Nanobody variants against a Streptomyces nuclear transport factor 2 family protein

The target was a nuclear transport factor 2 family protein from Streptomyces: MSHDYQAIVEKFIDVANEADDTRRRALIDALFTEDAEYCDPDAQLVGRDAIDAYLGRLSKNFPPGLSFGLTAKVNGHHDQARFSWQFGRPGAAVAGGTDVIIIEGQRVKRLHAFFN

The starting nanobody, numbered sequentially along its chain, was: QLQLVETGGGLVKPGGSLRLSCVVSGFTIRNYIMAWVRQAPGKELEWVSSIRPLTGVKYYEDSVKGRFTISTDNAKNTLYLQMSSLKPEDTAVYYCARFTLNQYKGNLLHWGQGTQVTVSS

Predicted structure:
């Protein structure tokens, strides 16, 4: 069974960039499973509440004009996808990375993030 | 206790060069993304360049690309910014910063006191 990997990942980028608590929580409820796991070099989180609090803390503290963006087309197969991102302005990245997601029921069950 | 100490600033004519240094204590720069940021009078803080010493991956803001070079000496726990072809628009206080997406109360950067660069005729 295939998924719309591009659409799922684009929604995650929207979540990561959304500083408004109400809008972000609604996006998270639609995108992540109830027991989703999120892991990056600095955090290992379980559940929508923890993910929402963490991503909200990040997005509320972005320097002005900086955000996450995709740097290439999403590559996915079966129930997983890999995507690459930058943090910064278009053409002026300050950081980049690559993430893998595991998909369950068209939602993100697990996300693993690595910096370049 | 975490310290980042910037040096190497000064007054230089347009077209000139300077090399900024940042000596870090309290953490190992190899384990983090390190950056140079700057603030001109009356303007917001602006990203200049970043490097991840572990991988050697570097980024530059468009206006400095080709003119500035970021580098590290991991053995000396020191970050550098080689600046050439300096323009009056480069006039600012330059800060060495540790960048993290995930760890700081209210701030994605931890930085030093800065070093003044003035590019003027």
């Amino acid at each position: 069974m295939s998924h719309d990997y591009q659409a799922i990942v684009e929604k995650f980028i929207d979540v990561a960039n959304e500083a408004d608590d109400t809008r972000r929580r609604a996006l998270i409820d639609a995108l992540f499973t109830e027991d989703a796991e999120y892991c990056d070099p600095d955090a290992q989180l379980v559940g929508r509440d923890a993910i929402d609090a963490y991503l909200g803390r990040l997005s509320k503290n972005f320097p002005p004009g900086l955000s996450f963006g995709l740097t290439a087309k999403v590559n996915g197969h079966h129930d997983q996808a890999r995507f690459s991102w930058q943090f910064g302005r278009p053409g002026a990245a300050v950081a980049g990375g690559t993430d893998v997601i595991i998909i369950e029921g068209q939602r993100v069950k697990r996300l693993h993030a690595f910096f370049n | 206790q975490l310290q980042l100490v910037e040096t190497g600033g000064g007054l230089v004519k347009p077209g000139g060069s300077l090399r900024l240094s940042c000596v870090v204590s309290g953490f190992t720069i190899r384990n983090y993304i390190m950056a140079w940021v700057r603030q001109a009078p009356g303007k917001e803080l602006e990203w200049v360049s970043s490097i991840r010493p572990l991988t050697g991956v570097k980024y530059y803001e468009d206006s400095v690309k080709g003119r500035f070079t970021i580098s590290t000496d991991n053995a000396k726990n020191t970050l550098y910014l080689q600046m050439s072809s300096l323009k009056p628009e480069d006039t600012a206080v330059y800060y060495c910063a540790r960048f993290t997406l995930n760890q700081y109360k209210g701030n994605l950067l931890h930085w030093g006191q800065g070093t003044q660069v003035t590019v003027s005729s």

Every structure and outcome here reflects a computed view of the interface, not a laboratory measurement.

Step 1 changed the binder's Thr100 to Tyr and Gly106 to His, both in CDR3. The predicted binding call was a loss. Thr100 had only grazed target Asp42, and Gly106 had made no consistent contact. The variant could not be placed reliably, and neither substitution could be blamed alone.

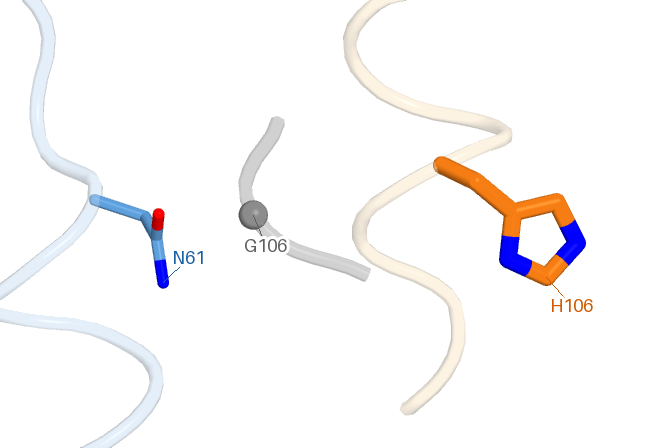
Gly106 to His near target Asn61, overlaid on the earlier pose, with the old residue gray, the new one orange and the target blue. Throughout, dashed lines are the polar contacts of just the one model drawn; only those that persist from model to model count as bonds in the text.

Step 2, Leu101 to Val in CDR3, was expected to weaken binding. Leucine had nestled against target Phe68, Phe87 and Phe115. No dependable pose emerged with valine, which may have been too short to reach this aromatic cluster.

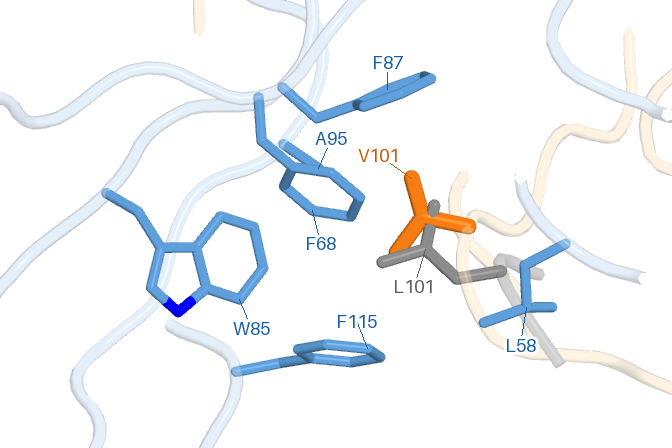
Leu101 to Val among target Leu58, Phe68, Trp85, Phe87, Ala95 and Phe115.

In step 3, the CDR2 variant Tyr59 to Trp was modelled as a worse binder than the running best. Tyrosine had lain along the target strand from Ala93 to Gly96, hydrogen bonding to the Gly96 backbone and to Asn116. The variant's placement was uncertain, but a larger ring without the hydroxyl plausibly could not reproduce that fit.

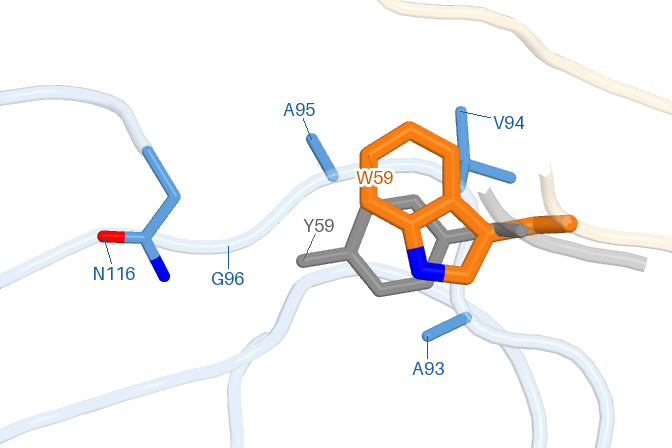
Tyr59 to Trp beside target Ala93 through Gly96 and Asn116.

Step 4 combined Arg52 to Lys in CDR2 with Phe99 to Tyr in CDR3, and predicted affinity fell sharply. Arg52 had touched target Phe115 and hydrogen bonded to the backbone there and at Asn116, while Phe99 had rested on target Phe87. Lysine offers fewer hydrogen bond donors, and tyrosine brings a hydroxyl to a nonpolar contact. Either could have hurt, and no reliable pose emerged.

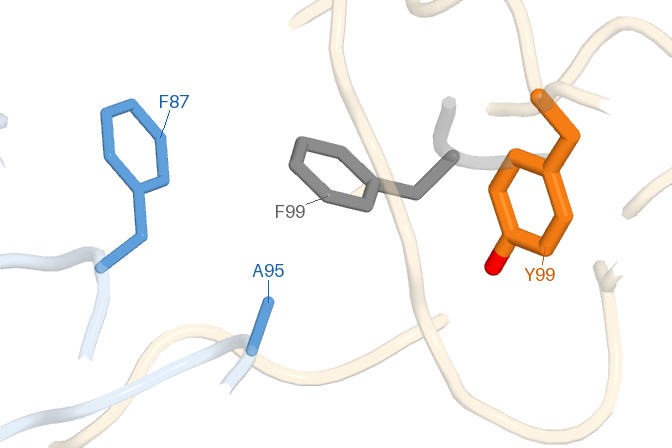
Phe99 to Tyr near target Phe87 and Ala95.

For step 5, Asn102 to Trp in CDR3, the computed binding call was a gain. Asparagine had hydrogen bonded to target Asp42 and touched Tyr54. Tryptophan gave up both but stayed against Asp42 and reached target Phe115, so added aromatic packing may have helped in this version of the loop. The variant replaced the starting design as the running best.

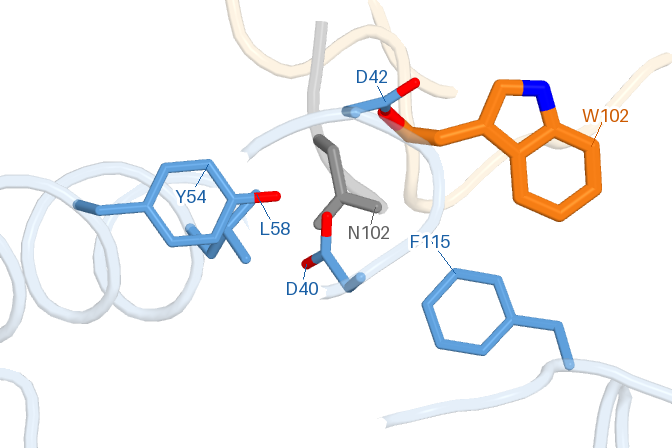
Asn102 to Trp with target Asp40, Asp42, Tyr54, Leu58 and Phe115.

Step 6, Tyr104 to Ile in CDR3, was expected to weaken binding. Both side chains leaned on Tyr54 and Arg57 in a target helix, so the contacts did not explain the loss.

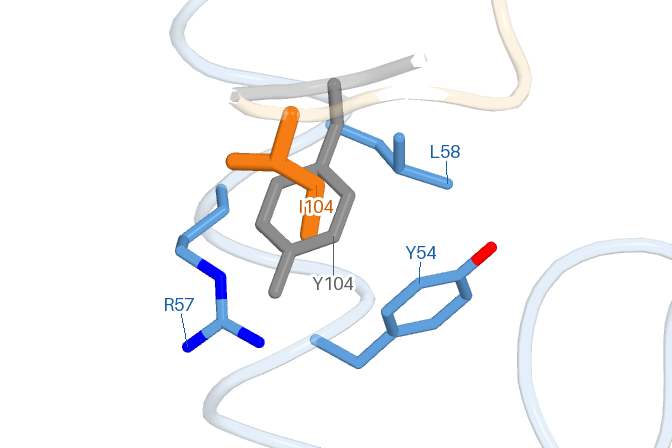
Tyr104 to Ile beside target Tyr54, Arg57 and Leu58.

In step 7, the CDR2 variant Ser50 to Ile looked neither better nor worse than the running best in predicted binding. Serine's hydrogen bond to the target Val94 backbone gave way to isoleucine packing against Pro63 and Val94, and the binder moved. Its framework Trp47 left target Leu66 and Val94 for the Asn61 backbone, its Arg52 switched from the backbone of Phe115 to that of Val94, and its Ile33 met Ala95. These exchanges apparently cancelled, and Ser50 stayed.

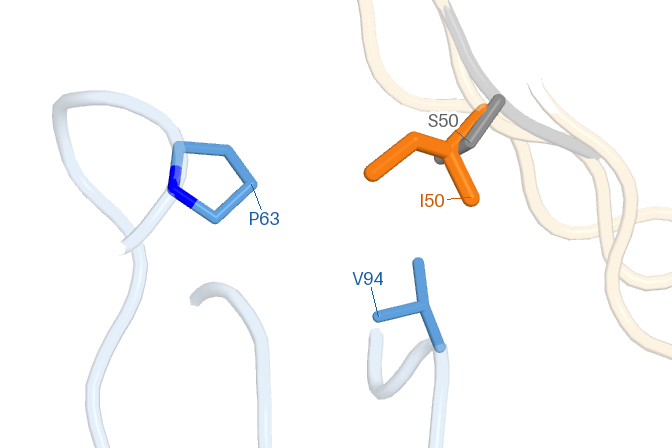
Ser50 to Ile near target Pro63 and Val94, with the old binder overlaid on the new pose.

With Trp102 to Asp in step 8, predicted affinity decreased. Aspartate traded contacts with target Asp42 and Phe115 for a salt bridge to Arg57 and packing against Leu58. Other binder residues adjusted: Ile33 and Phe99 gained target Phe115, but Phe99 lost Pro63, Leu101 lost Trp85 and Tyr104 lost Tyr54. The charge pair seemingly did not repay the disturbed CDR3 packing.

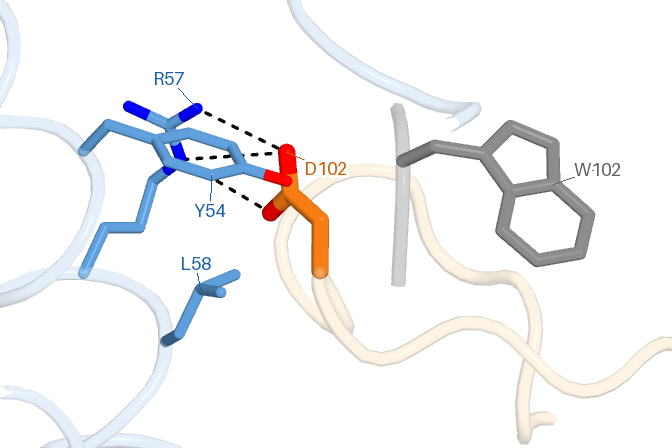
Trp102 to Asp with target Tyr54, Arg57 and Leu58, shown in the new pose.

For step 9, Phe99 to Trp, the predicted binding call was a large loss. Phenylalanine had sat among target Pro63, Phe87 and Val94. The variant had no trustworthy pose, suggesting that the indole was too bulky for that space.

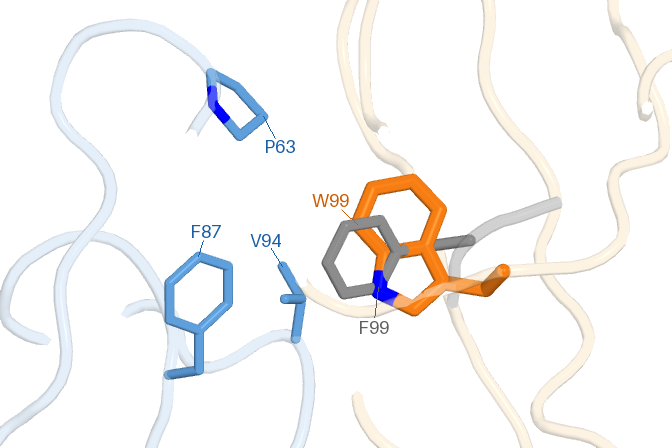
Phe99 to Trp among target Pro63, Phe87 and Val94.

Step 10, Gln103 to Pro with Gly106 to Glu in CDR3, was expected to improve binding. Neither original residue had held a lasting contact. Proline settled against the target helix at Tyr54, Arg57 and Leu58, while glutamate found no regular partner. Binder Leu101 also gained target Leu58, and binder Lys105 met Asp42. Proline may have supplied both packing and a stiffer loop, although its effect was not isolated. Both substitutions were carried forward.

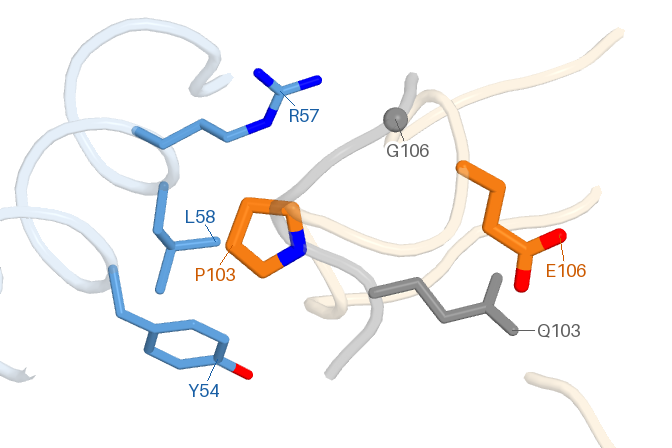
Gln103 to Pro and Gly106 to Glu with target Tyr54, Arg57 and Leu58, shown in the new pose.

In step 11, the Tyr59 to Val variant was modelled as a far worse binder than the running best. Valine touched the target strand at Ala92 through Val94 but lacked tyrosine's hydrogen bonds to Gly96 and Asn116. The binder shifted: its Trp47 left target Val94, and its Ser50 and Arg52 lost their bonds to the Val94 and Phe115 backbone. Tyrosine thus appeared to hold its neighbours in register.

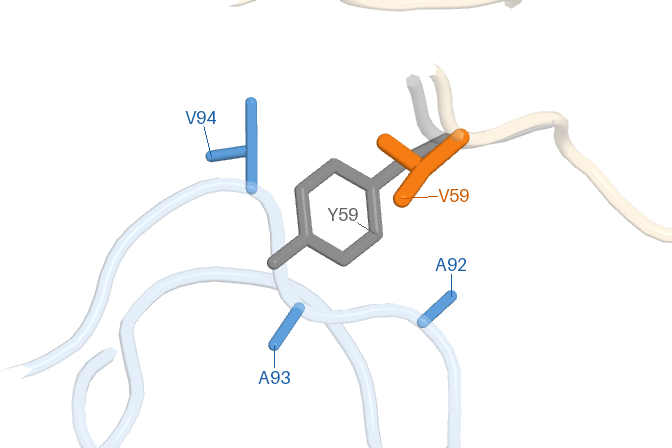
Tyr59 to Val beside target Ala92, Ala93 and Val94, shown in the new pose.

With Lys105 to Glu in CDR3, step 12, predicted affinity increased. Lysine had formed a salt bridge with target Asp42, whereas glutamate made no persistent contact, and binder Arg52 lost its bond to the target Phe115 backbone. These lost contacts did not account for the gain. Glu105 joined the running best.

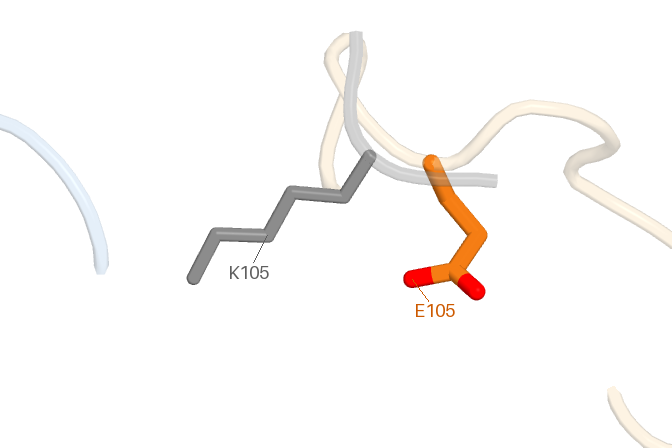
Lys105 to Glu in the new pose, with no target residue near enough to draw.

For step 13, Val57 to Ala in CDR2, the computed binding call was a loss. Both residues touched target Asn116, and binder Arg52 regained its bond to Phe115. Alanine's smaller surface may have mattered, but the contacts gave no clear reason.

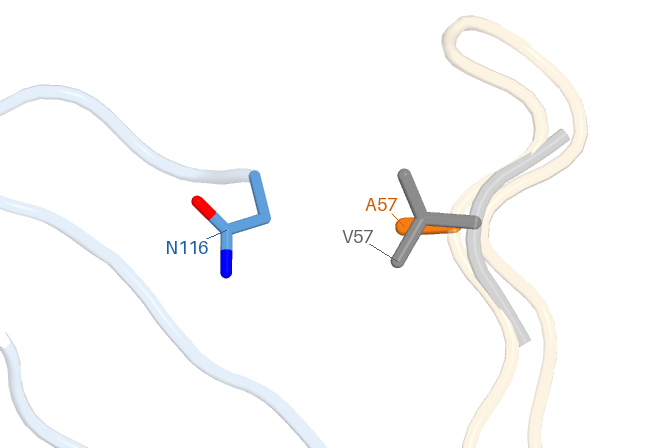
Val57 to Ala beside target Asn116.

Step 14, Phe99 to Leu, was expected to improve binding. Leucine kept target Pro63 and Phe87 and let go of Val94, while binder Arg52 and Thr55 gained hydrogen bonds to the target backbone at Phe115 and Asn116, respectively. A smaller hydrophobic residue may have let CDR2 seat better, consistent with the poor showing of larger rings at position 99. Leu99 was kept.

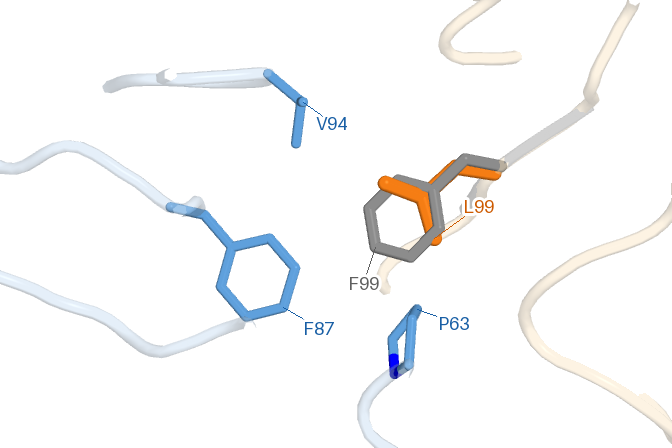
Phe99 to Leu among target Pro63, Phe87 and Val94.

In step 15, the Tyr59 to Ala variant looked, in prediction, like a far worse binder than the running best. It could not be positioned with confidence. A methyl group presumably replaced neither the ring's packing along target Ala93 through Ala95 nor the hydrogen bonds to Gly96 and Asn116.

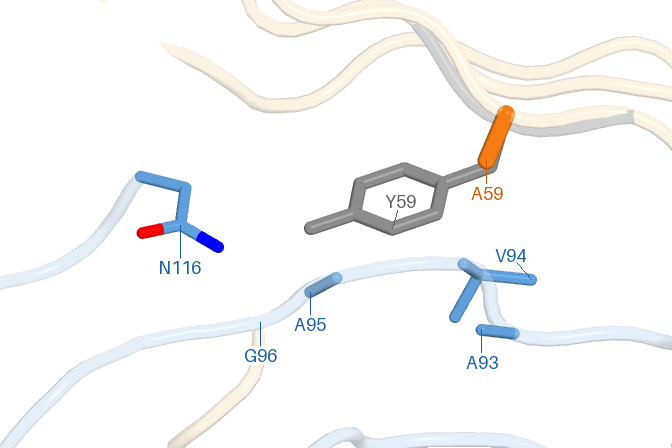
Tyr59 to Ala beside target Ala93 through Gly96 and Asn116, overlaid on the earlier pose.

Step 16 paired Thr55 to Leu in CDR2 with Leu109 to Asp in CDR3, and predicted affinity dropped steeply. Thr55 had hydrogen bonded to the target Asn116 backbone, and Leu109 had rested against target Pro63. The variant's pose was unresolved. Removing the hydroxyl, putting a charge against proline, or both could have been responsible.

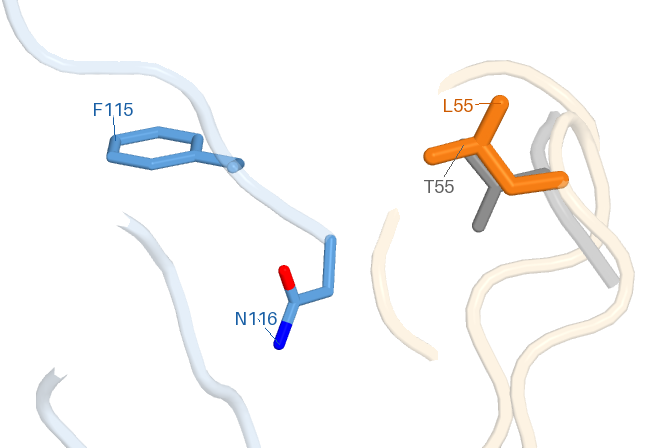
Thr55 to Leu near target Phe115 and Asn116, overlaid on the earlier pose.

For step 17, Trp102 to Asn, the predicted binding call was a gain. Tryptophan by then touched only target Asp42, no longer Phe115. Asparagine kept the Asp42 contact, and binder Tyr104 gained target Ala43. This reversed step 5, perhaps because the large ring had lost its advantage once the surrounding loop changed. Asn102 returned to the running best.

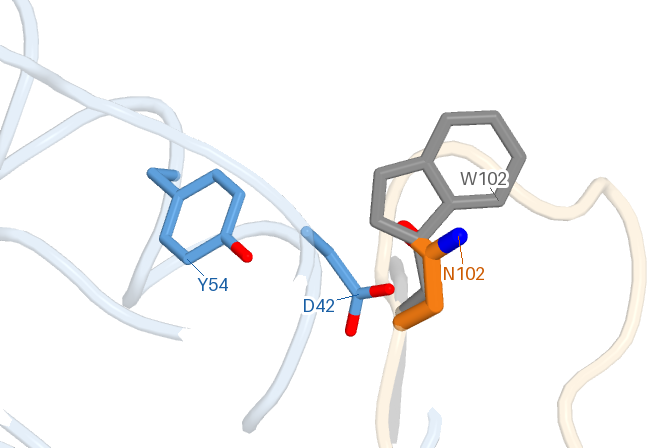
Trp102 to Asn near target Asp42 and Tyr54.

Step 18, Tyr104 to Asp, was expected to leave binding about as it was. Packing against target Ala43 and Tyr54 gave way to a salt bridge with Arg57, apparently an even trade. Tyr104 was retained.

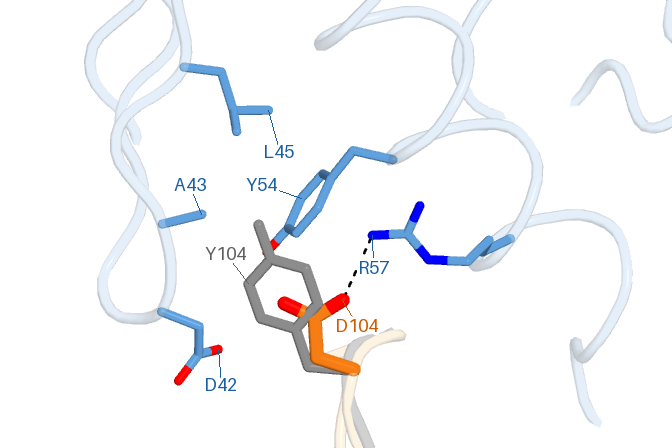
Tyr104 to Asp with target Asp42, Ala43, Leu45, Tyr54 and Arg57.

The best design overall came from step 17. It had a confidently modelled interface and was predicted to bind far better than the start, from which it differed by Phe99 to Leu, Gln103 to Pro, Lys105 to Glu and Gly106 to Glu.

Its sequence was: QLQLVETGGGLVKPGGSLRLSCVVSGFTIRNYIMAWVRQAPGKELEWVSSIRPLTGVKYYEDSVKGRFTISTDNAKNTLYLQMSSLKPEDTAVYYCARLTLNPYEENLLHWGQGTQVTVSS

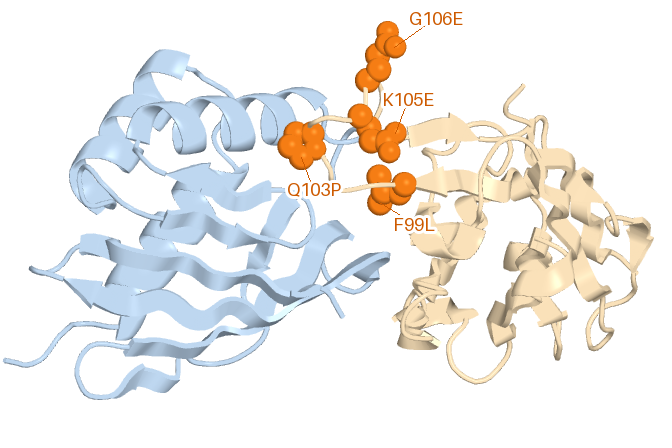
The final complex, with the target pale blue, the binder pale orange and side chains that differ from the start as orange spheres.

Against this target, the predictions favored a CDR2 that hydrogen bonded to exposed backbone. Binder Tyr59, lying along target Ala93 through Gly96, outperformed Trp, Val and Ala. Binder Ser50, Arg52 and Thr55 bonded to target Val94, Phe115 and Asn116, although Ile was tolerated at 50 and the other two were changed only in pairs. Valine was preferred to alanine at binder position 57.

In CDR3, the predictions favored hydrophobic side chains of matched size: Leu99 against target Pro63 and Phe87, Leu101 in the target's aromatic cluster, and Pro103, introduced with Glu106, on the target helix. Binder Trp47, Leu108 and Leu109 added packing around target Phe62 and Pro63. Binder position 102 preferred Asn or Trp depending on its neighbours, 104 accepted Tyr or Asp, and 105 did better with Glu than Lys. The predictions argued against replacing Tyr59, enlarging residue 99, shortening Leu101, placing Asp at 102 or Ile at 104, and assuming that a salt bridge would bring a gain.